# Fitting a minibinder to a glycine-rich face of a Rhodococcus DUF4247 protein

Glycine gives a binder no side chain to grip, and this site on a DUF4247 domain-containing protein from Rhodococcus is full of it. Part of the surface is a sheet of mostly small or polar residues. Beside it lies a helical stretch where glycines sit among an arginine, a valine and a phenylalanine. A binder has to cover exposed backbone and greasy patches while accommodating nearby charges.

Target sequence: MIGAALLATPACGSQARDHIADTYEYRGTSGDIDTYYSPDPVGTTVSRIVAEDEPAARQADGGNEYLRYDDDIVTVGAAPEGGSTITVEDLDGRYSSGGFVFLGPGFTPGSPAAGNPAGGSGSAK

Starting binder, 92 residues: SFYDIELSKKDYKKLDKILKKFDPNNYSDEELEKYEKKVFKIIKKYMDEDYELVDAFAGFLIQFVYKSKKGKYLAFLYNKEYGPRLRKQDEN

Predicted complex (target, then binder):
């Protein structure tokens, strides 16, 4: 375990966070929220992200798509210039304060991780 | 689960007029607080108990999330495309 801190550094975030950072144009960080750009429409952008990493919960609302992962929440909405804006933020910020509860089950603080039982987690804290 | 509370036409228009002036991409905390207070004065009539603000944020949406002492949530949401919306956690 321990020597595991020396042998394996748990990644903060999910495979989706890493995929987004590797795939889409970085646009900046404000607070704990990273912003990226996709030239594709919202639906297409979401489909590509989901194909790479299936979220624990998914909900559409107000023209935006919300993808909740073990350690992150990803939001995709229309960009003003066309295409899509993607934001990534971990669950320790606004999520833990209830900022996404209006989306329903799966977006309330303490919702189950994506197929990850307690104690055997793929998300390290 | 959550359901939409129907805003009166008067309240809908008033909320839209207020919030279309707000820039969700460039604002101070003080500015967001001022707008939250304006919105609260209008939406409090739809609250069936005392609610406390637990989140105020603007980005894809302008949003104010409230929580009652019984632990039930009420969320006010706005963007220009979909307008003002008020969503309440199911009591049952």
């Amino acid at each position: 375990m321990i020597g595991a801190a020396l042998l394996a550094t748990p990644a903060c975030g999910s495979q989706a966070r890493d995929h987004i950072a590797d795939t889409y144009e970085y646009r900046g960080t404000s607070g704990d929220i990273d912003t990226y750009y996709s030239p594709d429409p919202v639906g297409t952008t979401v489909s590509r992200i989901v194909a790479e990493d299936e979220p624990a919960a998914r909900q559409a609302d107000g023209g935006n798509e919300y993808l909740r992962y073990d350690d992150d929440i990803v939001t995709v909405g229309a960009a003003p210039e066309g295409g899509s804006t993607i934001t990534v933020e971990d669950l320790d910020g606004r999520y833990s304060s209830g900022g996404f509860v209006f989306l329903g089950p799966g977006f309330t603080p303490g919702s189950p991780a994506a197929g990850n039982p307690a104690g055997g987690s793929g998300s390290a804290k | 689960s959550f359901y939409d509370i129907e805003l009166s036409k008067k309240d809908y228009k008033k909320l839209d007029k207020i919030l279309k002036k707000f820039d969700p991409n460039n604002y101070s905390d003080e500015e967001l607080e001022k707008y939250e207070k304006k919105v609260f004065k209008i939406i409090k009539k739809y609250m069936d108990e005392d609610y406390e603000l637990v989140d105020a944020f603007a980005g894809f949406l302008i949003q104010f999330v409230y929580k009652s002492k019984k632990g039930k949530y009420l969320a006010f949401l706005y963007n220009k495309e979909y307008g003002p919306r008020l969503r309440k956690q199911d009591e049952n």

Every structure and outcome here was computed from models of the complex, and none was measured. A script chose the changes, applying each set to the best design so far, which I call the baseline.

In the starting model, the binder's Phe60 lay across the target's sheet, and its Phe57 rested against the target's Ile33 and Arg94. The binder's Phe2, Leu61, Tyr73, Ala75 and Leu77 gathered around the target's Val101 and Phe102, while its Arg85 formed a salt bridge with the target's Asp61.

## The binder's second strand and the loop after it

In trial 1, introducing V54A, D55E and F57Y sharply lowered the predicted affinity. In the baseline, the binder's Val54 had grazed the target's Ser97, Asp55 had rested on the target's Gly99, and Phe57 had covered the target's Ile33 and Arg94. The variant could not be docked reliably. A new hydroxyl near Ile33 may have been unwelcome, but the three changes could not be judged separately.

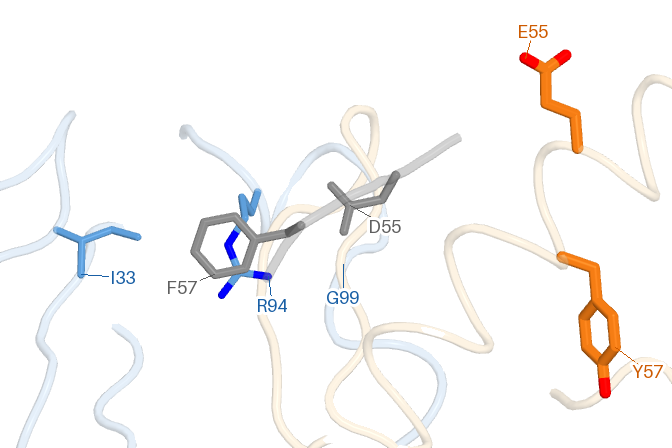
D55E and F57Y, laid onto the earlier pose near the target's Ile33, Arg94 and Gly99, with old side chains gray, new ones orange and target residues blue. Here and below, any dashes link polar atoms that lie close in one sampled model; a bond that most other predictions lack is treated as absent in the text.

Variant L61V, in trial 2, showed a loss in computed affinity. Leucine in this binder loop had reached the target's Phe102, whereas valine only brushed the target's Asn64 and Tyr66. Valine is a carbon shorter and branches close to the backbone, so it probably lacked the reach to cover the ring.

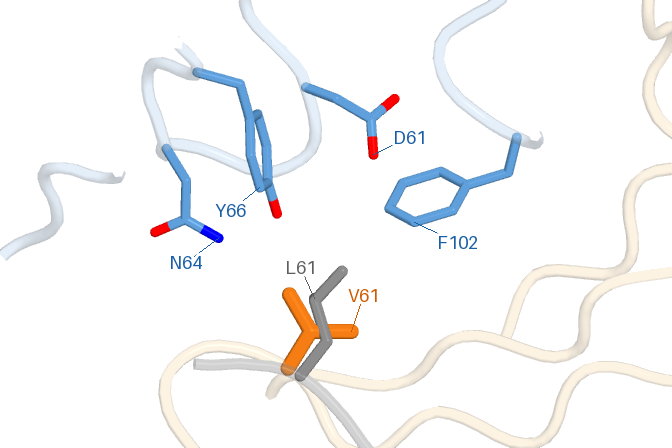
L61V with the target's Asp61, Asn64, Tyr66 and Phe102.

My read on F60L, from the models in trial 3, was a probable gain in affinity. The binder's phenylalanine had spread over the target's Asn64, Thr75, Val76, Gly77, Thr85 and Thr87. Leucine settled on just Thr75, Gly77 and Thr85, and its backbone hydrogen-bonded to Asn64. A compact nonpolar side chain may fit the shallow space above a glycine better than a rigid ring does. F60L entered the baseline.

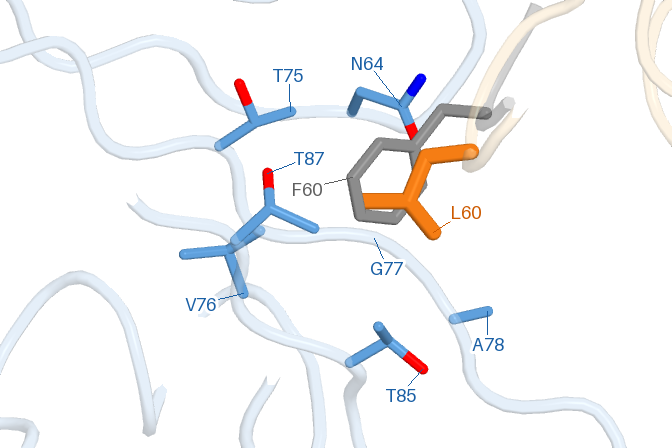
F60L over the target's sheet, including Thr75, Gly77 and Thr85.

## Around the target's Arg94 and Phe102

The trial 4 variant, with F57Q, Q63K and L77Q, was seemingly a much weaker binder when modelled with the target. No trustworthy pose emerged. The changes put polar groups where the binder's Phe57 had covered the target's Ile33 and Arg94, and where Leu77 had met the target's Phe102. They also replaced Gln63, a hydrogen-bond partner of the target's Gly99 backbone, with a positive charge near Arg94. Any of these could have hurt.

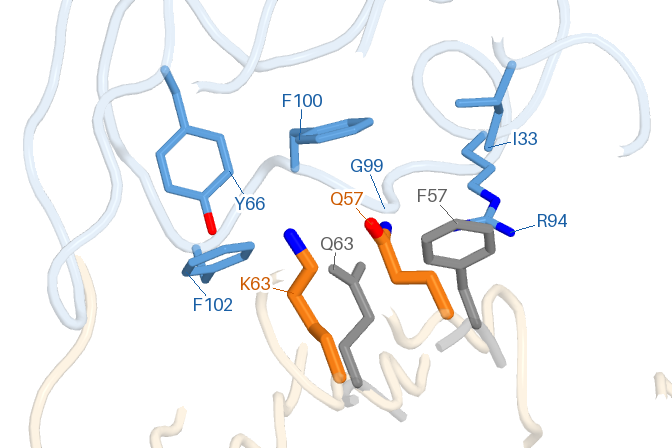
F57Q and Q63K among the target's Ile33, Arg94, Gly99 and Phe102.

With R87K, in trial 5, the binder was predicted to bind more tightly. Arginine on the binder's fifth strand had hydrogen-bonded to the backbone of the target's Phe102. Lysine kept the positive charge but only skimmed the target's Asp61 and Phe102, and the binder's Ala75 slipped off Phe102 too. These contacts did not explain the gain. R87K was carried forward.

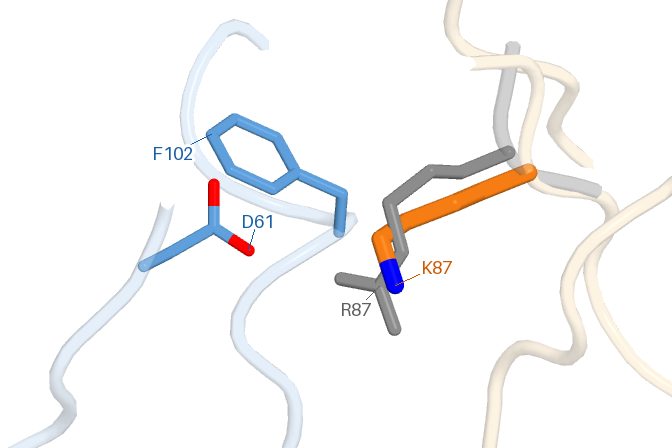
R87K beside the target's Asp61 and Phe102.

When F57R, L60F and N79D were applied in trial 6, predicted binding fell steeply. The binder's Arg57 left the target's Ile33 uncovered and lay against the target's Arg94, bringing like charges together. Phe60 regained its broad footprint without the backbone hydrogen bond to the target's Asn64. Asp79 lost the bond that asparagine had made to the target's Gly62 backbone, perhaps because aspartate lacks an amide donor. Only the phenylalanine had been compared on its own, and leucine had been favored.

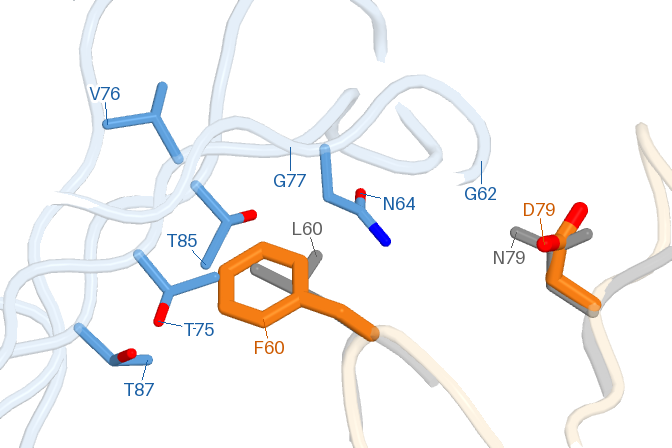
L60F and N79D near the target's Gly62, Asn64, Thr75 and Gly77.

## The rim near the target's Ser97 and the binder's tail

Introducing V54I in trial 7 left the predicted affinity about where it was. The binder's valine had grazed the target's Ser97, and isoleucine added only a light touch on Gly98. The binder's Ala75 also returned to the target's Phe102. An extra carbon on this rim probably buried too little surface to matter, and the change was not kept.

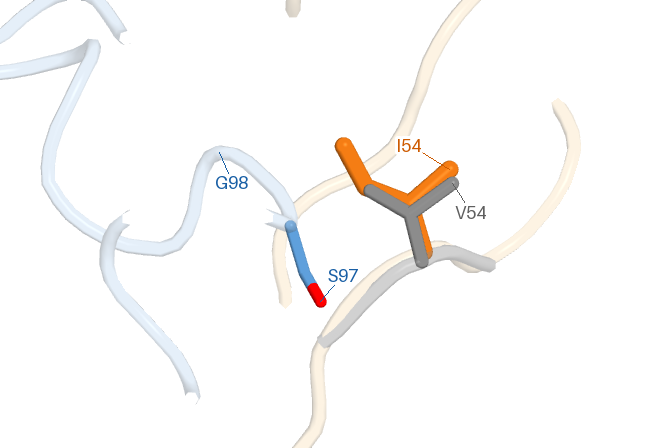
V54I next to the target's Ser97 and Gly98.

The variant combining V54I, N79T and K88L, in trial 8, showed no real change in computed affinity. The binder's Ile54 now rested on the target's Gly98, while Thr79 gave up the hydrogen bond to the target's Gly62. Position 88 had no lasting contact before or after. Elsewhere, the binder's Val65 and Ala75 gained contact with the target's Gly99 and Phe102, respectively, and Leu61 left Phe102. Small gains and losses may have cancelled, and the baseline stood.

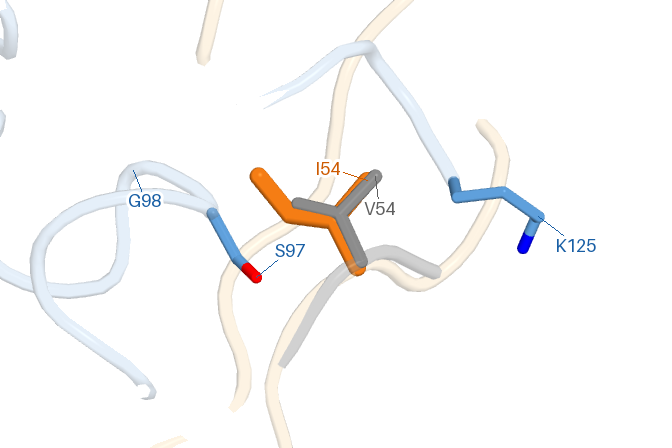
V54I with the target's Ser97, Gly98 and Lys125.

For E91L, in trial 9, I read the prediction as no real difference. Neither glutamate nor leucine in the binder's tail stayed in touch with the target, so the new hydrophobic group had nothing there to cover. The binder's Ala75 again met the target's Phe102, a contact that evidently could return without improving the outcome. The change was dropped.

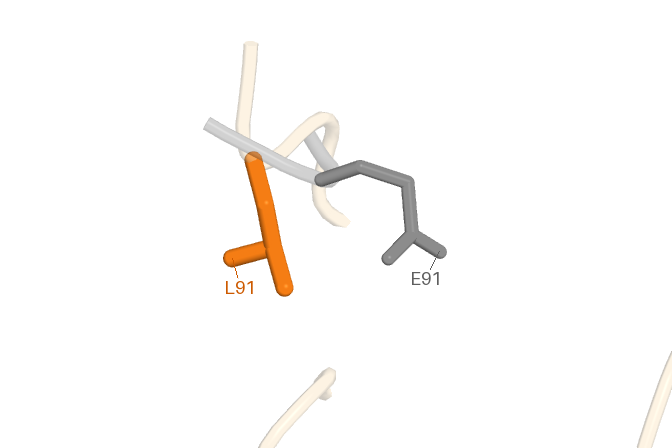
E91L, with no target residue close enough to draw.

## The target's helical stretch and its neighbors

Modelled in complex, the trial 10 variant carrying Q63K, L77Q and K87R looked like a far weaker binder. In the baseline, the binder's Gln63 had hydrogen-bonded to the target's Arg94 and Gly99, Leu77 had leaned on the target's Phe102, and Lys87 had made only glancing contact. The variant found no dependable pose. Since Q63K and L77Q also featured in trial 4, I suspected repulsion from Arg94, lost nonpolar cover for Phe102, or both.

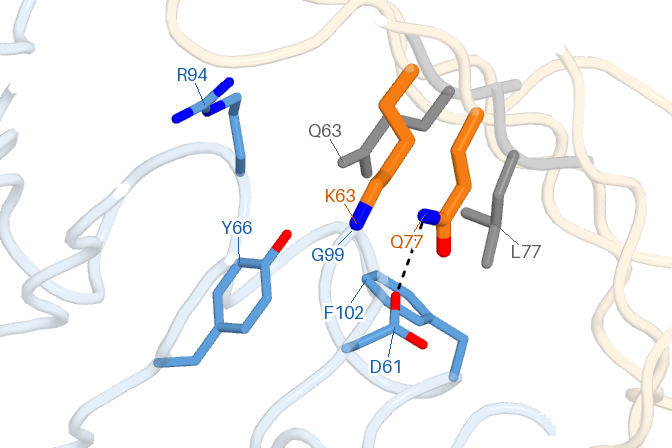
Q63K and L77Q near the target's Asp61, Arg94, Gly99 and Phe102.

With F2H, D55W and L60M, in trial 11, the modelled binder appeared to hold the target less tightly. Its His2 lost Phe2's close fit against the target's Val101 and Phe102. Trp55 lay along the target's Gly93, Arg94 and Ser97, but sacrificed the salt bridge that Asp55 had formed with Arg94 in the baseline. Met60 extended to the target's Thr87 and lost the backbone bond to Asn64. New contacts elsewhere, including a salt bridge from the binder's Lys87 to the target's Asp61, apparently did not compensate.

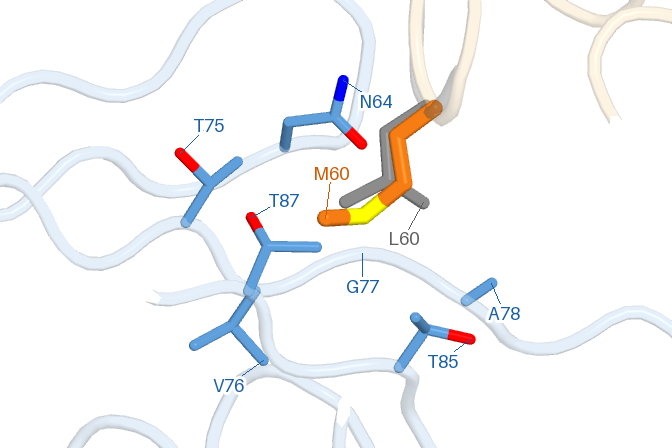
L60M over the target's Thr75, Gly77, Thr85 and Thr87.

When F2S was applied in trial 12, predicted binding stayed flat. The binder's first strand lost a ring that had covered the target's Val101 and Phe102, but serine hydrogen-bonded to the Phe102 backbone. The binder's Val65 and Ala75 moved into contact, and its Lys87 paired with the target's Asp61. Together these may have offset the missing ring. Phe2 stayed in the baseline.

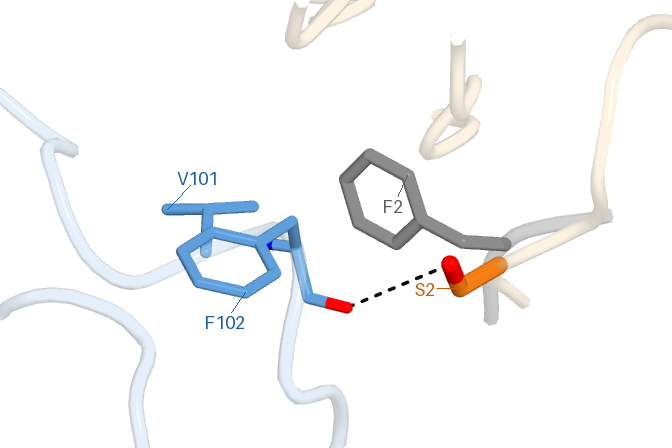
F2S beside the target's Val101 and Phe102.

Introducing V54I, Q63S and Y82S in trial 13 raised the predicted affinity. The binder's Ser63 surrendered glutamine's hydrogen bonds to the target's Arg94 and Gly99, and Ser82 lost tyrosine's snug contact with the target's Gly62 and Gly63. Ile54 remained peripheral. Meanwhile, the binder's Val65 settled on the target's Gly99 and Ala75 on Phe102. Smaller side chains may have let the surfaces seat better, though those same contacts had appeared in neutral trials. V54I alone had been neutral, which pointed toward the serines without singling out either. All three changes were kept.

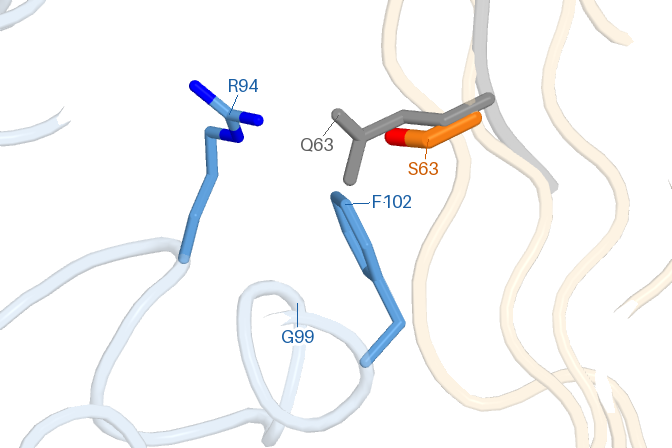
Q63S facing the target's Arg94, Gly99 and Phe102.

## The target's glycines, from loop to sheet

Variant E81R, in trial 14, gave no appreciable change in predicted affinity. Glutamate in this binder loop had brushed the target's Gly62 and Ala78, and arginine lay against Gly63 instead. Reversing the charge probably mattered little because neither residue had a salt-bridge partner on the target. Glu81 was retained.

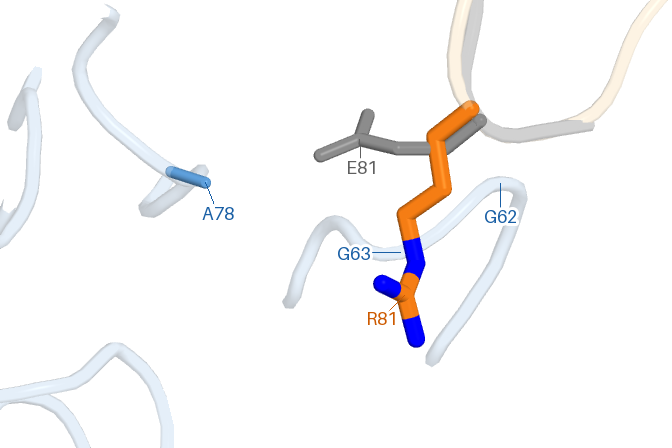
E81R near the target's Gly62, Gly63 and Ala78.

My reading of V65H, in trial 15, was a likely loss in modelled affinity. Valine on the binder's third strand had sat against the target's Gly99. Histidine kept that contact, hydrogen-bonded to the Gly99 backbone and reached Phe102. However, the binder's Asp55 came off Gly99 and its Ala75 came off Phe102, suggesting that the larger ring wedged its neighbors away.

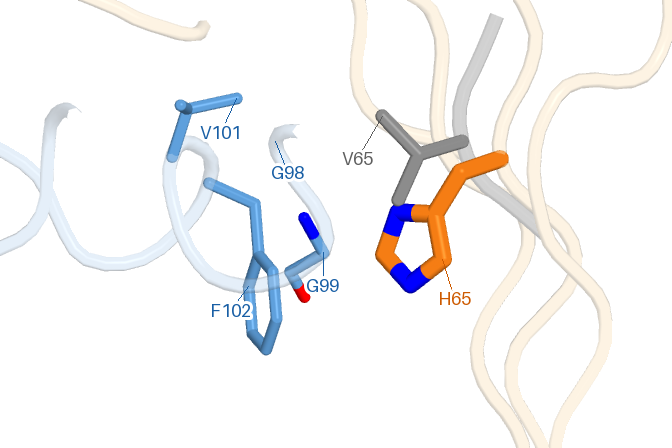
V65H against the target's Gly98, Gly99, Val101 and Phe102.

In its modelled complex, the L60N variant of trial 16 seemed a much weaker binder. Asparagine preserved the backbone hydrogen bond to the target's Asn64 but lost leucine's packing against the target's Thr75, Gly77 and Thr85. The two side chains are similar in size, so polarity was the likely problem. Threonine methyl groups and a bare glycine can make a patch greasier than its sequence suggests.

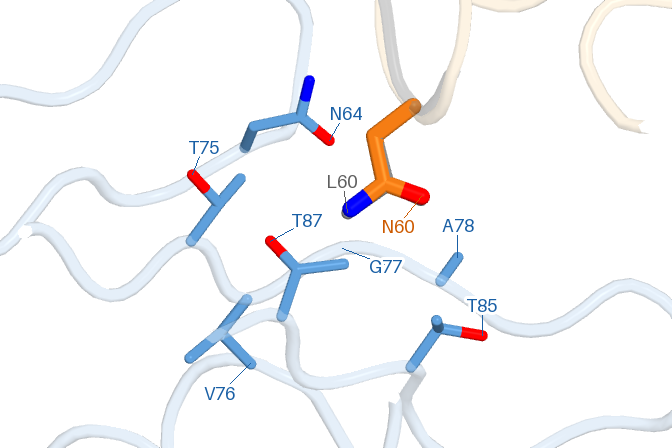
L60N above the target's Asn64, Thr75, Gly77 and Thr85.

With E81I, in trial 17, the binder was predicted to bind far less tightly, and its position on the target became uncertain. The binder's glutamate had only skimmed the target's Gly62 and Ala78, so lost contacts did not account for this. Since arginine had been tolerated, a hydrophobic residue branching near the backbone may have disturbed the binder's own loop.

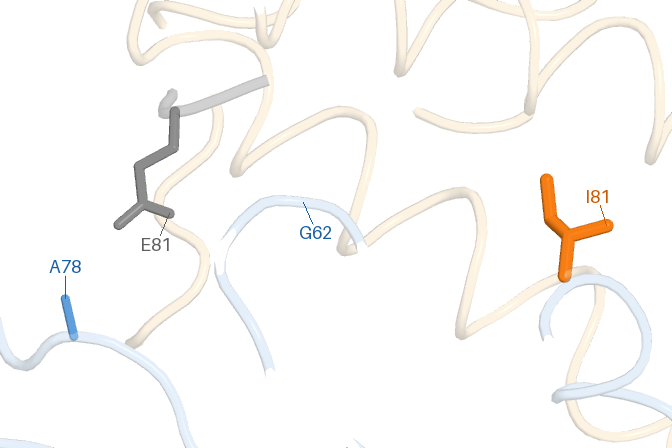
E81I, laid onto the earlier pose beside the target's Gly62 and Ala78.

## Contacts around the target's Val101

When F2L was applied in trial 18, computed binding held roughly level. The binder's leucine kept contact with the target's Phe102 but no longer covered Val101. Salt bridges appeared from the binder's Asp55 to the target's Arg94 and from its Lys87 to the target's Asp61. As with serine, the ring seemed replaceable, and the baseline was unchanged.

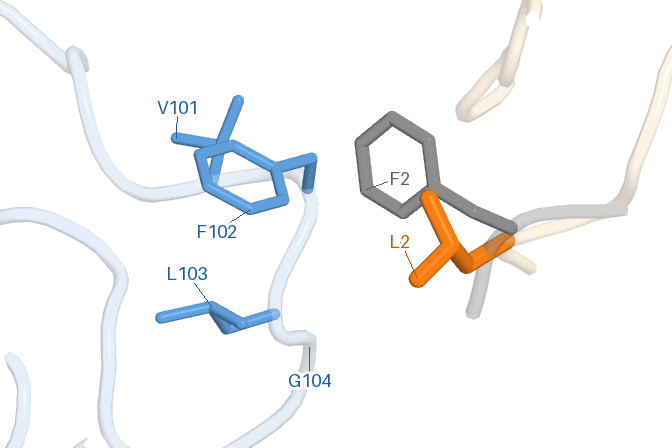
F2L alongside the target's Val101, Phe102, Leu103 and Gly104.

Introducing F57N, V65G and Y73L in trial 19 greatly reduced the predicted affinity. The binder's Asn57 still met the target's Arg94 but no longer reached Ile33, and Gly65 had no side chain to lay on the target's Gly99. Leu73 kept tyrosine's contact with the target's Val101. The binder's Ala75 left the target's Phe102, while Leu60 picked up the target's Val76. Lost nonpolar packing was a plausible cause, though no single change was isolated.

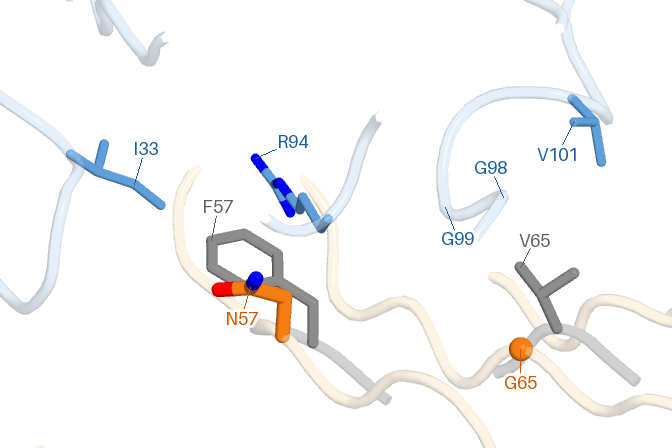
F57N and V65G with the target's Ile33, Arg94, Gly98, Gly99 and Val101.

## What this target wants from a binder

The best design was the one from trial 13, carrying V54I, F60L, Q63S, Y82S and R87K. It was predicted to bind far better than the starting design, with a confidently modelled interface.

Final binder: SFYDIELSKKDYKKLDKILKKFDPNNYSDEELEKYEKKVFKIIKKYMDEDYELIDAFAGLLISFVYKSKKGKYLAFLYNKESGPRLKKQDEN

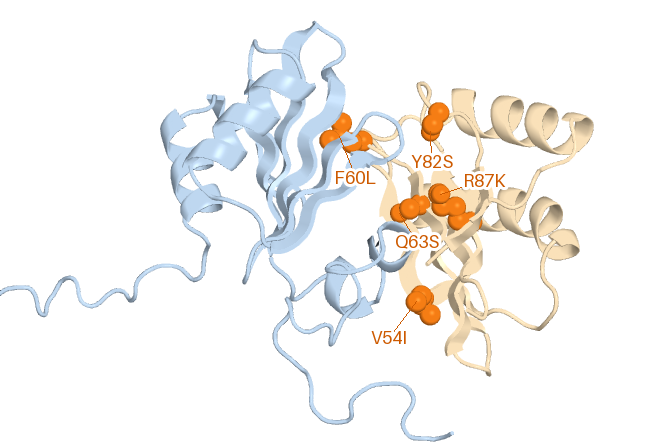
The final complex, with the target pale blue, the binder pale orange and the side chains that differ from the start as orange spheres.

The predictions favored a compact hydrophobic residue at binder position 60, over the target's Thr75, Gly77 and Thr85, with leucine ahead of phenylalanine and far ahead of asparagine. They also favored leucine's reach at 61 toward the target's Phe102, and valine over histidine at 65 against the target's Gly99. The binder's Phe57 and Leu77 looked worth preserving: every variant that replaced either fared far worse, although always alongside other changes.

The binder's Tyr73 and Ala75 completed the cover over the target's Val101 and Phe102. Its Asp55 lay on the target's Ser97 and Gly99, Asn79 bonded to the target's Gly62 backbone, and Arg85 paired with the target's Asp61. Lysine was preferred to arginine at binder position 87, and serines at 63 and 82 were favored as part of a set. Binder positions 2, 54 and 91 tolerated the single changes tried.

The models argued against polar replacements on the nonpolar patches, isoleucine at binder position 81 and, more tentatively, positive charge beside the target's Arg94. Above all, they favored modest side chains that fit this shallow surface, even when larger ones touched more of it.